# Nanobody design against ribosomal protein bS20

The target is small ribosomal subunit protein bS20 from Planctomycetota.

Target sequence: MPNSNSATKRLRQNVTRRDRNRAVKSDLRTQLRKVHAAVAAGDVATAEAEFIVVAKKLDQAGSSKIMHRNTASRTKSRLQKAIKAVKQKAAQ

Starting nanobody, numbered sequentially rather than by an antibody scheme: QVQLQESGGGLVQAGGSLRLSCAASGRGFSLYDMGWFRQAPGKEREFVAAVNGNGGSTYYADSVKGRFTISRDNAKNTVFLQMNSLKPEDTAVYYCAGWGLLQPIGDEDSALYWGKGTQVTVSS

This is the structural model for those sequences.
């Protein structure tokens, strides 16, 4: 009977990991909404501040393989480009 | 606060064409994937078409493939739906929708913004 505990432990670990990954993705979507709103409003200061937070979270998700690294990198690049465009228009 | 405003709806005979437009307020339009849903009386709202933020990928419901074309103009903050070969079954209120980054495009429950809708009526 000794190996039945290993199978049960692995099942519990998989459920816990899935719940943690879902929470990370949900938190990412919440943080992205803040950046979207700031960009839409033309609020450069808020957009830059919130981008720093979401960029760190995107890097962490890519490193932990919750998300593919290319997806995290492309998401950051799109946000940086959009914030730069808003900043350039505000300076004009 | 992004606001979406549809236009271009109306009455048209079967076989005819209409072009719907959806204008978005605010900046950062290229960050949003954009699309269209429709709702006929007494029916659930259904996906029609979507286009990703850079315009490179388009998606269509099977019922409209080959007849409808979605496009966008990021300089004008506008997404379009060209509807050709219209059928009475296309009669519905058409809604514009927008999705943010990392949202599944075309998923009704995760859309961030909705327009008020425009009526399309196709008479036989």
């Amino acid at each position: 009977m000794p190996n039945s505990n290993s199978a049960t432990k692995r099942l519990r670990q998989n459920v816990t990991r899935r719940d943690r990954n879902r929470a990370v993705k949900s938190d990412l979507r919440t943080q992205l909404r803040k950046v979207h709103a700031a960009v839409a409003a033309g609020d450069v200061a808020t957009a830059e501040a919130e981008f720093i937070v979401v960029a760190k979270k995107l890097d962490q998700a890519g490193s932990s393989k919750i998300m593919h690294r290319n997806t995290a990198s492309r998401t950051k690049s799109r946000l940086q480009k959009a914030i730069k465009a808003v900043k350039q228009k505000a300076a004009q | 606060q992004v606001q979406l405003q549809e236009s271009g709806g109306g009455l048209v005979q079967a076989g005819g064409s209409l072009r719907l437009s959806c204008a978005a307020s605010g900046r950062g339009f290229s960050l949003y994937d954009m699309g269209w849903f429709r709702q006929a009386p007494g029916k659930e709202r259904e996906f029609v078409a979507a286009v990703n933020g850079n315009g490179g990928s388009t998606y269509y419901a099977d019922s409209v493939k080959g007849r409808f074309t979605i496009s966008r103009d990021n300089a004008k903050n506008t997404v379009f739906l060209q509807m050709n070969s219209l059928k009475p079954e296309d009669t519905a209120v058409y809604y514009c929708a927008g999705w943010g980054l990392l949202q599944p495009i075309g998923d009704e429950d995760s859309a961030l913004y909705w327009g008020k809708g425009t009526q399309v009526t196709v008479s036989s």

All structures and binding effects described here are predicted by computer, and none has been measured.

## G100A and L101F

This pair of CDR3 swaps is expected to reduce affinity sharply. In the parent sequence, here the starting nanobody, L101 nestles among target L32, H36, T75, R78 and L79, and its backbone hydrogen bonds to H36. Binder G100 only grazes that histidine. The mutant cannot be placed reliably on the target. A rigid phenyl ring may not fit between the helices where leucine does, though the added methyl at 100 could also interfere. The parent sequence is kept.

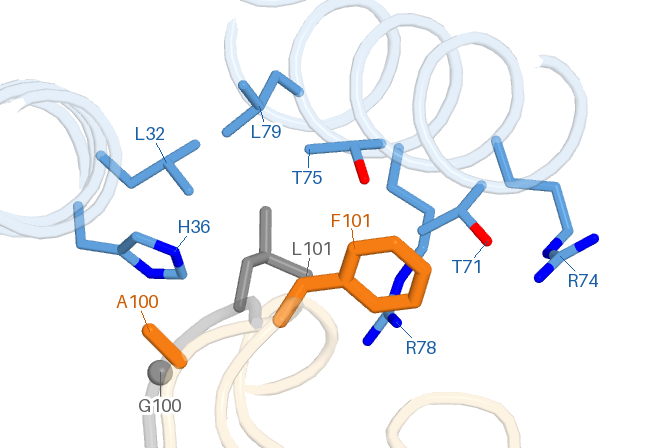
Binder swaps G100A and L101F near target L32, H36, T75, R78 and L79, with old side chains in gray, new ones in orange and target residues in blue. In every panel, a dashed line is a polar contact in that particular model; the text goes by what most predictions agree on, which may be fewer bonds.

## Y32F and L101W

The mutant carrying Y32F in CDR1 and L101W in CDR3 is a much poorer predicted binder. Binder Y32 rests against target H36 in the parent sequence, but the mutant has no dependable bound structure to compare. Removing a hydroxyl is a modest change, whereas tryptophan adds considerable bulk at the enclosed position 101, making it the likelier cause. Neither swap is retained.

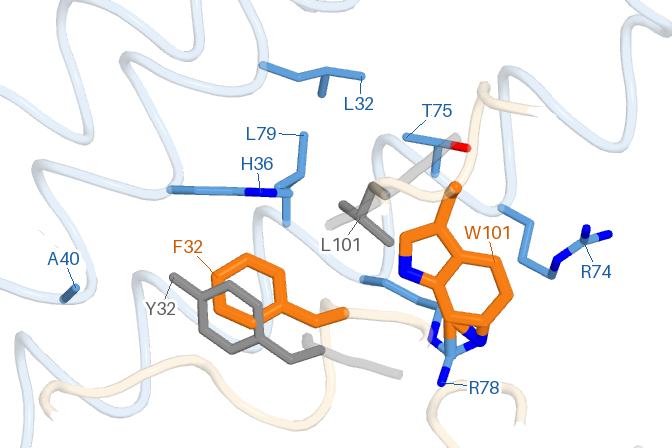
Binder swaps Y32F and L101W, with target L32, H36, A40, T75, R78 and L79.

## R27K, Q103D and Y113F

Together, these swaps are expected to enhance affinity. In CDR3, Q103 only brushes target R29, while D103 forms salt bridges with target R29 and R33. A carboxylate is a natural partner for this basic stretch of helix.

In CDR1, K27 keeps the backbone-to-backbone hydrogen bond that R27 makes with target A40. It still lies against target G42 and V86, and now leans on A40 as well. Binder L31 gains contact with target V39, while neither Y113 nor F113 in CDR3 touches the target consistently. The charge pairing is the most obvious explanation, but its share of the gain is not isolated. This mutant becomes the parent sequence.

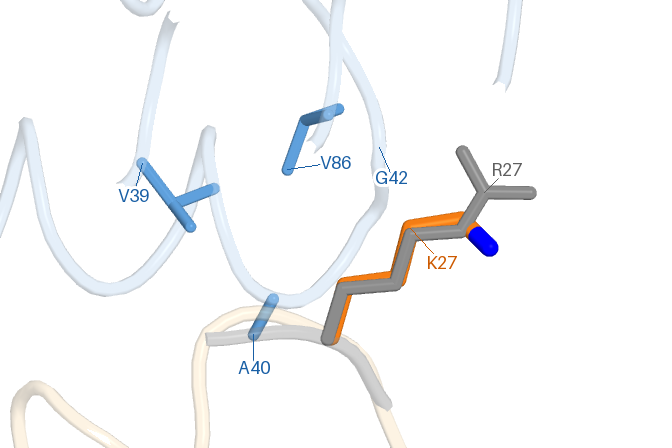
Binder swap R27K beside target V39, A40, G42 and V86.

## G28A and Y32F

Making G28A and Y32F in CDR1 gives a better predicted binder. Binder G28 just reaches target V39, and alanine extends that light touch to target A82 and V86. Binder F32 keeps the tyrosine's contact with target H36 and adds A40. Both swaps make the loop less polar, which plausibly suits these mostly nonpolar partners.

Nearby contacts shift too. Binder L112 picks up target H36, while binder K27 leaves target V86, binder L31 leaves H36, and binder S30 loses a backbone hydrogen bond to target R78. Both swaps enter the parent sequence, and their success together suggests that tryptophan was the problem in the earlier Y32F mutant.

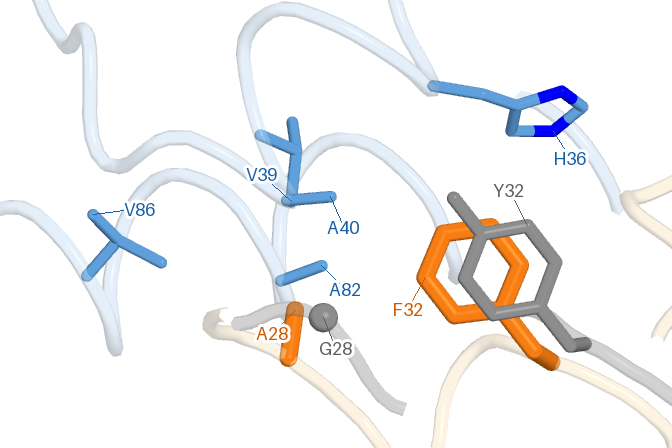
Binder swaps G28A and Y32F, with target H36, V39, A40, A82 and V86.

## L102V and L112Y

A large reduction in affinity is expected from L102V with L112Y, both in CDR3. In the parent sequence, L102 sits against target L32 and T75, and L112 lies along target R33 and H36. The mutant yields no trustworthy complex. Valine may be too short to fill the first site, or tyrosine too large for the second. Both leucines stay.

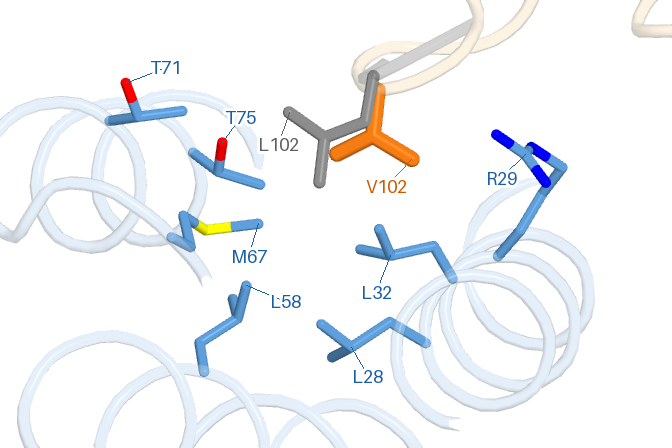
Binder swap L102V among target L28, R29, L32, L58, M67, T71 and T75.

## A28I

On its own, A28I makes a far poorer predicted binder. Where the CDR1 alanine skims target V39, A82 and V86, isoleucine presses against them and reaches target A85. Binder L31 also regains target H36. These added contacts do not explain the loss. A bulky, beta-branched residue may strain the loop or shift how it sits, so that closer contact here costs more elsewhere. The parent sequence keeps A28.

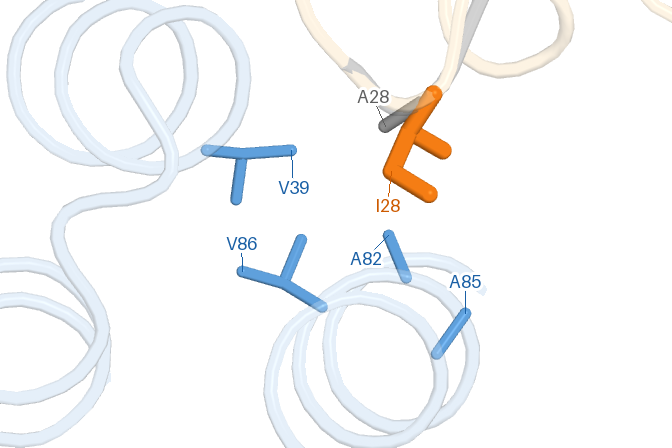
Binder swap A28I facing target V39, A82, A85 and V86.

## D109P

The CDR3 swap D109P is expected to reduce affinity greatly. D109 has no lasting contact with the target, yet the proline mutant has no well-defined binding position, so a lost direct contact is not the explanation. Proline restricts the backbone and removes an amide hydrogen, which could reshape the loop that presents L101 and L102. Losing a negative charge may also matter against so basic a target. D109 remains.

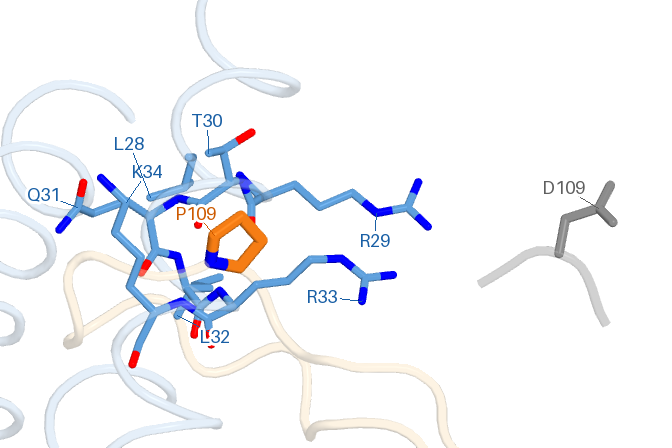
Binder swap D109P, overlaid on the parent sequence's pose, with target residues L28 through K34.

## L112I

L112I leaves predicted affinity essentially unchanged. Isoleucine lies against target R33 and H36 just as leucine does. This CDR3 site appears to accept an aliphatic side chain of this size with either branching pattern. With nothing gained, the parent sequence keeps L112.

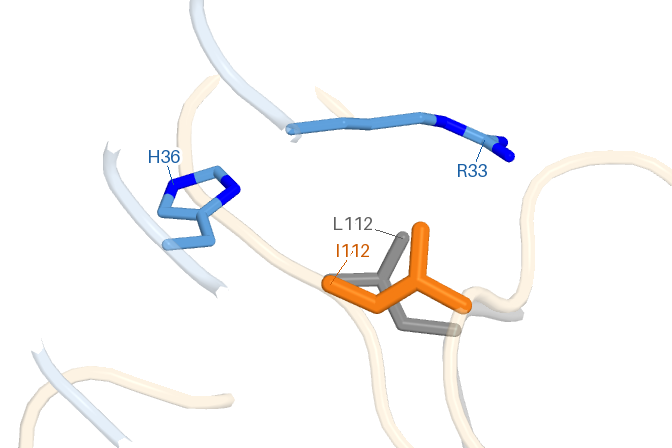
Binder swap L112I next to target R33 and H36.

## F32V, L101K and D103S

The mutant combining F32V, L101K and D103S is a much poorer predicted binder. In the parent sequence, F32 covers target H36 and A40, and D103 pairs with target R29. Binder L101 hydrogen bonds to H36 through its backbone and fits against target T75, R78 and L79.

No reliable complex emerges for the mutant, and any of the swaps could be responsible. Valine offers less surface than the ring, serine cannot form a salt bridge, and lysine would put a positive charge in a nonpolar site beside target R78. All are discarded.

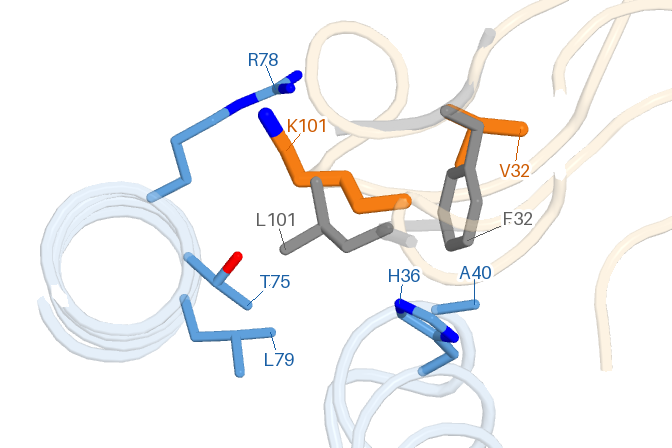
Binder swaps F32V and L101K, overlaid on the parent sequence's pose, with target H36, A40, T75, R78 and L79.

## G100D and L101Y

Pairing G100D with L101Y is expected to reduce affinity severely. The mutant's placement is uncertain, so the light touch of binder G100 on target H36 and the close fit of binder L101 have no clear replacements. Tyrosine again brings a ring to the leucine's site. Aspartate might suit the target's overall charge, but there may be no room for it at 100. The parent sequence is unchanged.

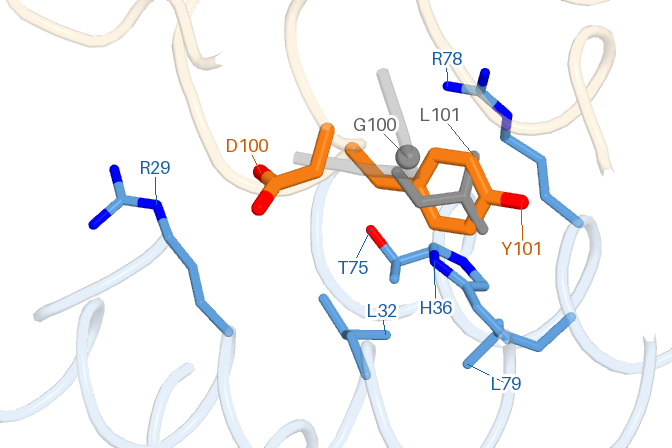
Binder swaps G100D and L101Y, with target R29, L32, H36, T75, R78 and L79.

## F32L and L102F

With F32L and L102F, the nanobody is a far poorer predicted binder. The parent sequence sets a ring against target H36 and A40, and a leucine against target L32 and T75. Exchanging them leaves the bound structure unresolved. Composition is unchanged, so the shape of each side chain probably matters more than overall hydrophobicity. Neither swap goes forward.

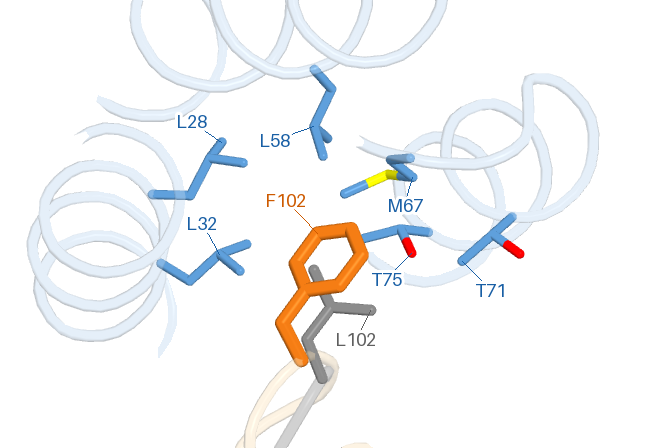
Binder swap L102F among target L28, L32, L58, M67, T71 and T75.

## K27R and L102F

Affinity is expected to be greatly reduced when K27R accompanies L102F. In the parent sequence, K27 lies against and hydrogen bonds to target A40, and L102 meets target L32 and T75. The mutant finds no convincing fit. Arginine at 27 makes the same backbone bond in the starting nanobody, so suspicion falls mainly on the ring at 102. K27 and L102 are kept.

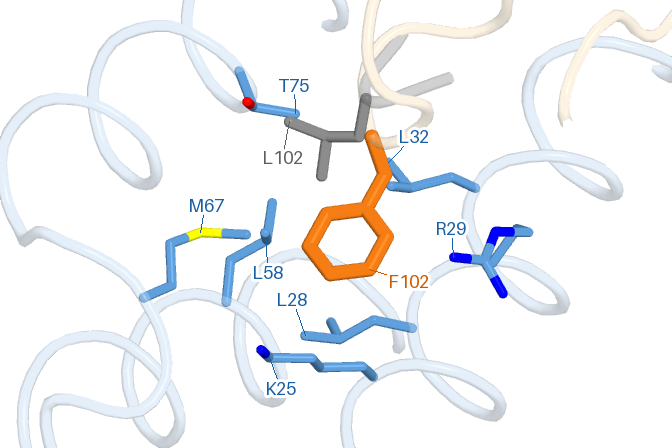
Binder swap L102F, with target K25, L28, R29, L32, L58, M67 and T75.

## G100R and L101I

G100R together with L101I yields a much poorer predicted binder, and the complex cannot be modelled with confidence. Arginine replaces a glycine that only skirts target H36, bringing bulk and positive charge toward a helix that carries R29 and R33. Isoleucine matches leucine in size, but its branching may fit target T75, R78 and L79 less well. The two effects cannot be separated, and the parent sequence stands.

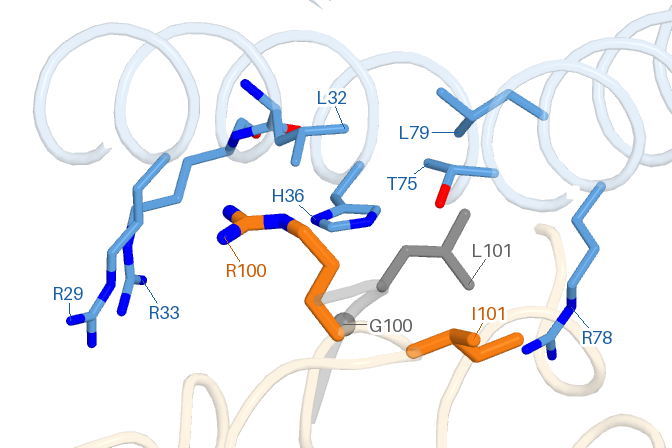
Binder swaps G100R and L101I, overlaid on the parent sequence's pose, with target R29, L32, R33, H36, T75, R78 and L79.

## L101F

By itself, L101F is expected to reduce affinity drastically. Leucine's backbone bond to target H36 and its fit against target T75, R78 and L79 give way to an ill-defined complex. Here the loss belongs to position 101 alone. Phenylalanine is also hydrophobic, so the site probably selects for size and shape, in line with the other mutants at this position. L101 stays.

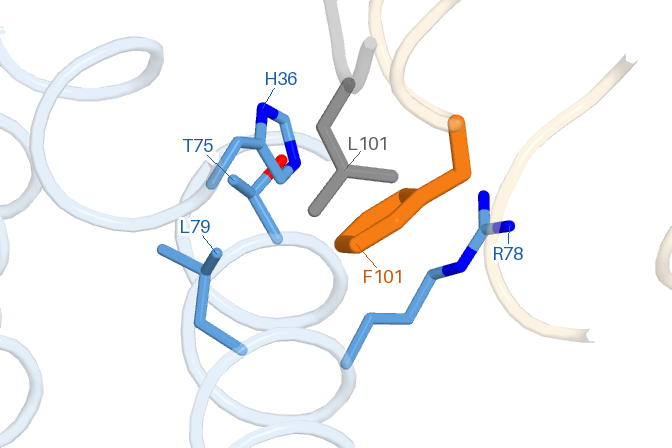
Binder swap L101F beside target H36, T75, R78 and L79.

## G26I

The CDR1 swap G26I is expected to enhance affinity. Glycine makes only glancing contact with target A40, whereas isoleucine settles against it. Binder F113 now reaches A40 too, joining binder K27 and F32. Alanine's small side chain probably leaves room for nonpolar groups to gather around it and shield it from water. I26 joins the parent sequence.

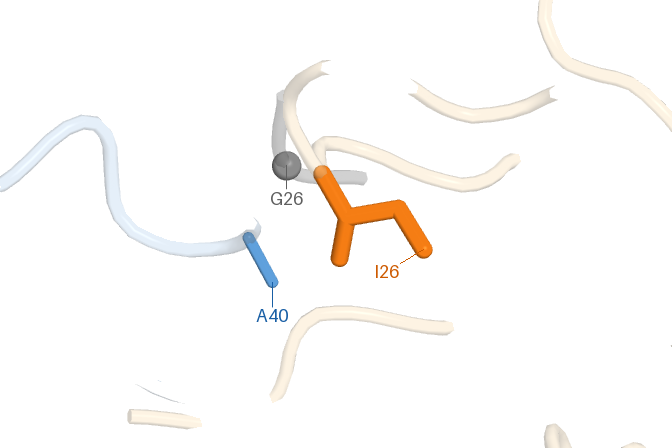
Binder swap G26I next to target A40.

## A28Y, L102F and F113Y

Combining A28Y, L102F and F113Y produces a far poorer predicted binder. In the parent sequence, A28 lightly touches target V39, A82 and V86, L102 fits against target L32, M67 and T75, and F113 meets target A40. The mutant has no credible bound arrangement. Larger residues at 28 and 102 have already accompanied steep losses, so crowding is plausible, though the hydroxyl at 113 could contribute. None of the swaps is kept.

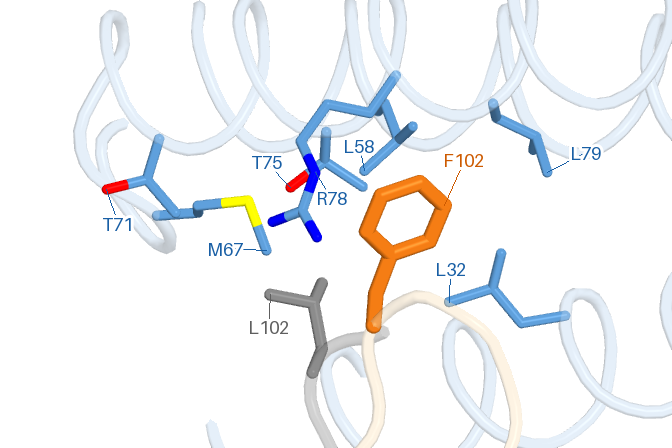
Binder swap L102F among target L32, L58, M67, T71, T75, R78 and L79.

## The final design

The best design is the G26I mutant, which also carries R27K, G28A, Y32F, Q103D and Y113F. It is a far better predicted binder than the starting nanobody, and its interface is modelled with confidence.

Final sequence: QVQLQESGGGLVQAGGSLRLSCAASIKAFSLFDMGWFRQAPGKEREFVAAVNGNGGSTYYADSVKGRFTISRDNAKNTVFLQMNSLKPEDTAVYYCAGWGLLDPIGDEDSALFWGKGTQVTVSS

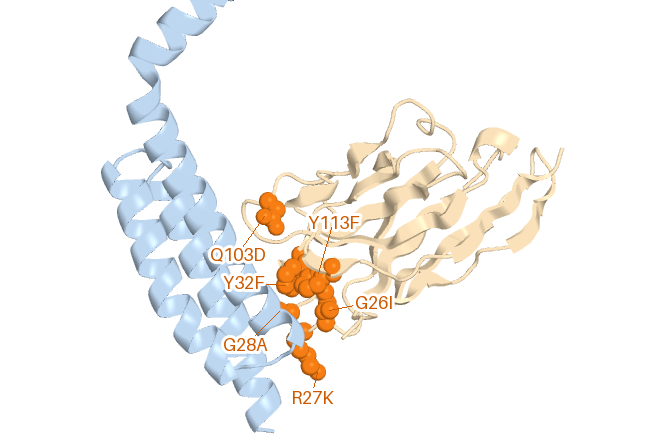
The whole final complex, with the target in pale blue, the binder in pale orange and side chains that differ from the start as orange spheres.

## What bS20 wants from a binder

The predictions favor leucines at the centre of the interface. Binder L101 fits against target T75, R78 and L79 and bonds to H36 through its backbone, while binder L102 meets target L32, M67 and T75. The evidence is firmer for 101, since 102 is only ever changed alongside other positions. Binder L31 covers target R78 and A82, and either leucine or isoleucine at 112 serves against target R33 and H36.

Around target A40, the predictions favor a nonpolar cluster of binder I26, F32 and F113, with a backbone hydrogen bond from K27. Position 28 appears to need a small residue such as alanine. Aspartate at 103 complements the target's arginines, although its salt bridges are not a steady feature of the final model.

The predictions argue against aromatic rings at 101 and probably 102, bulk at 28 and proline at 109, even though that position lies off the contact surface. Glycine is the cautious choice at 100, where every replacement comes with a swap at 101 and remains untested alone.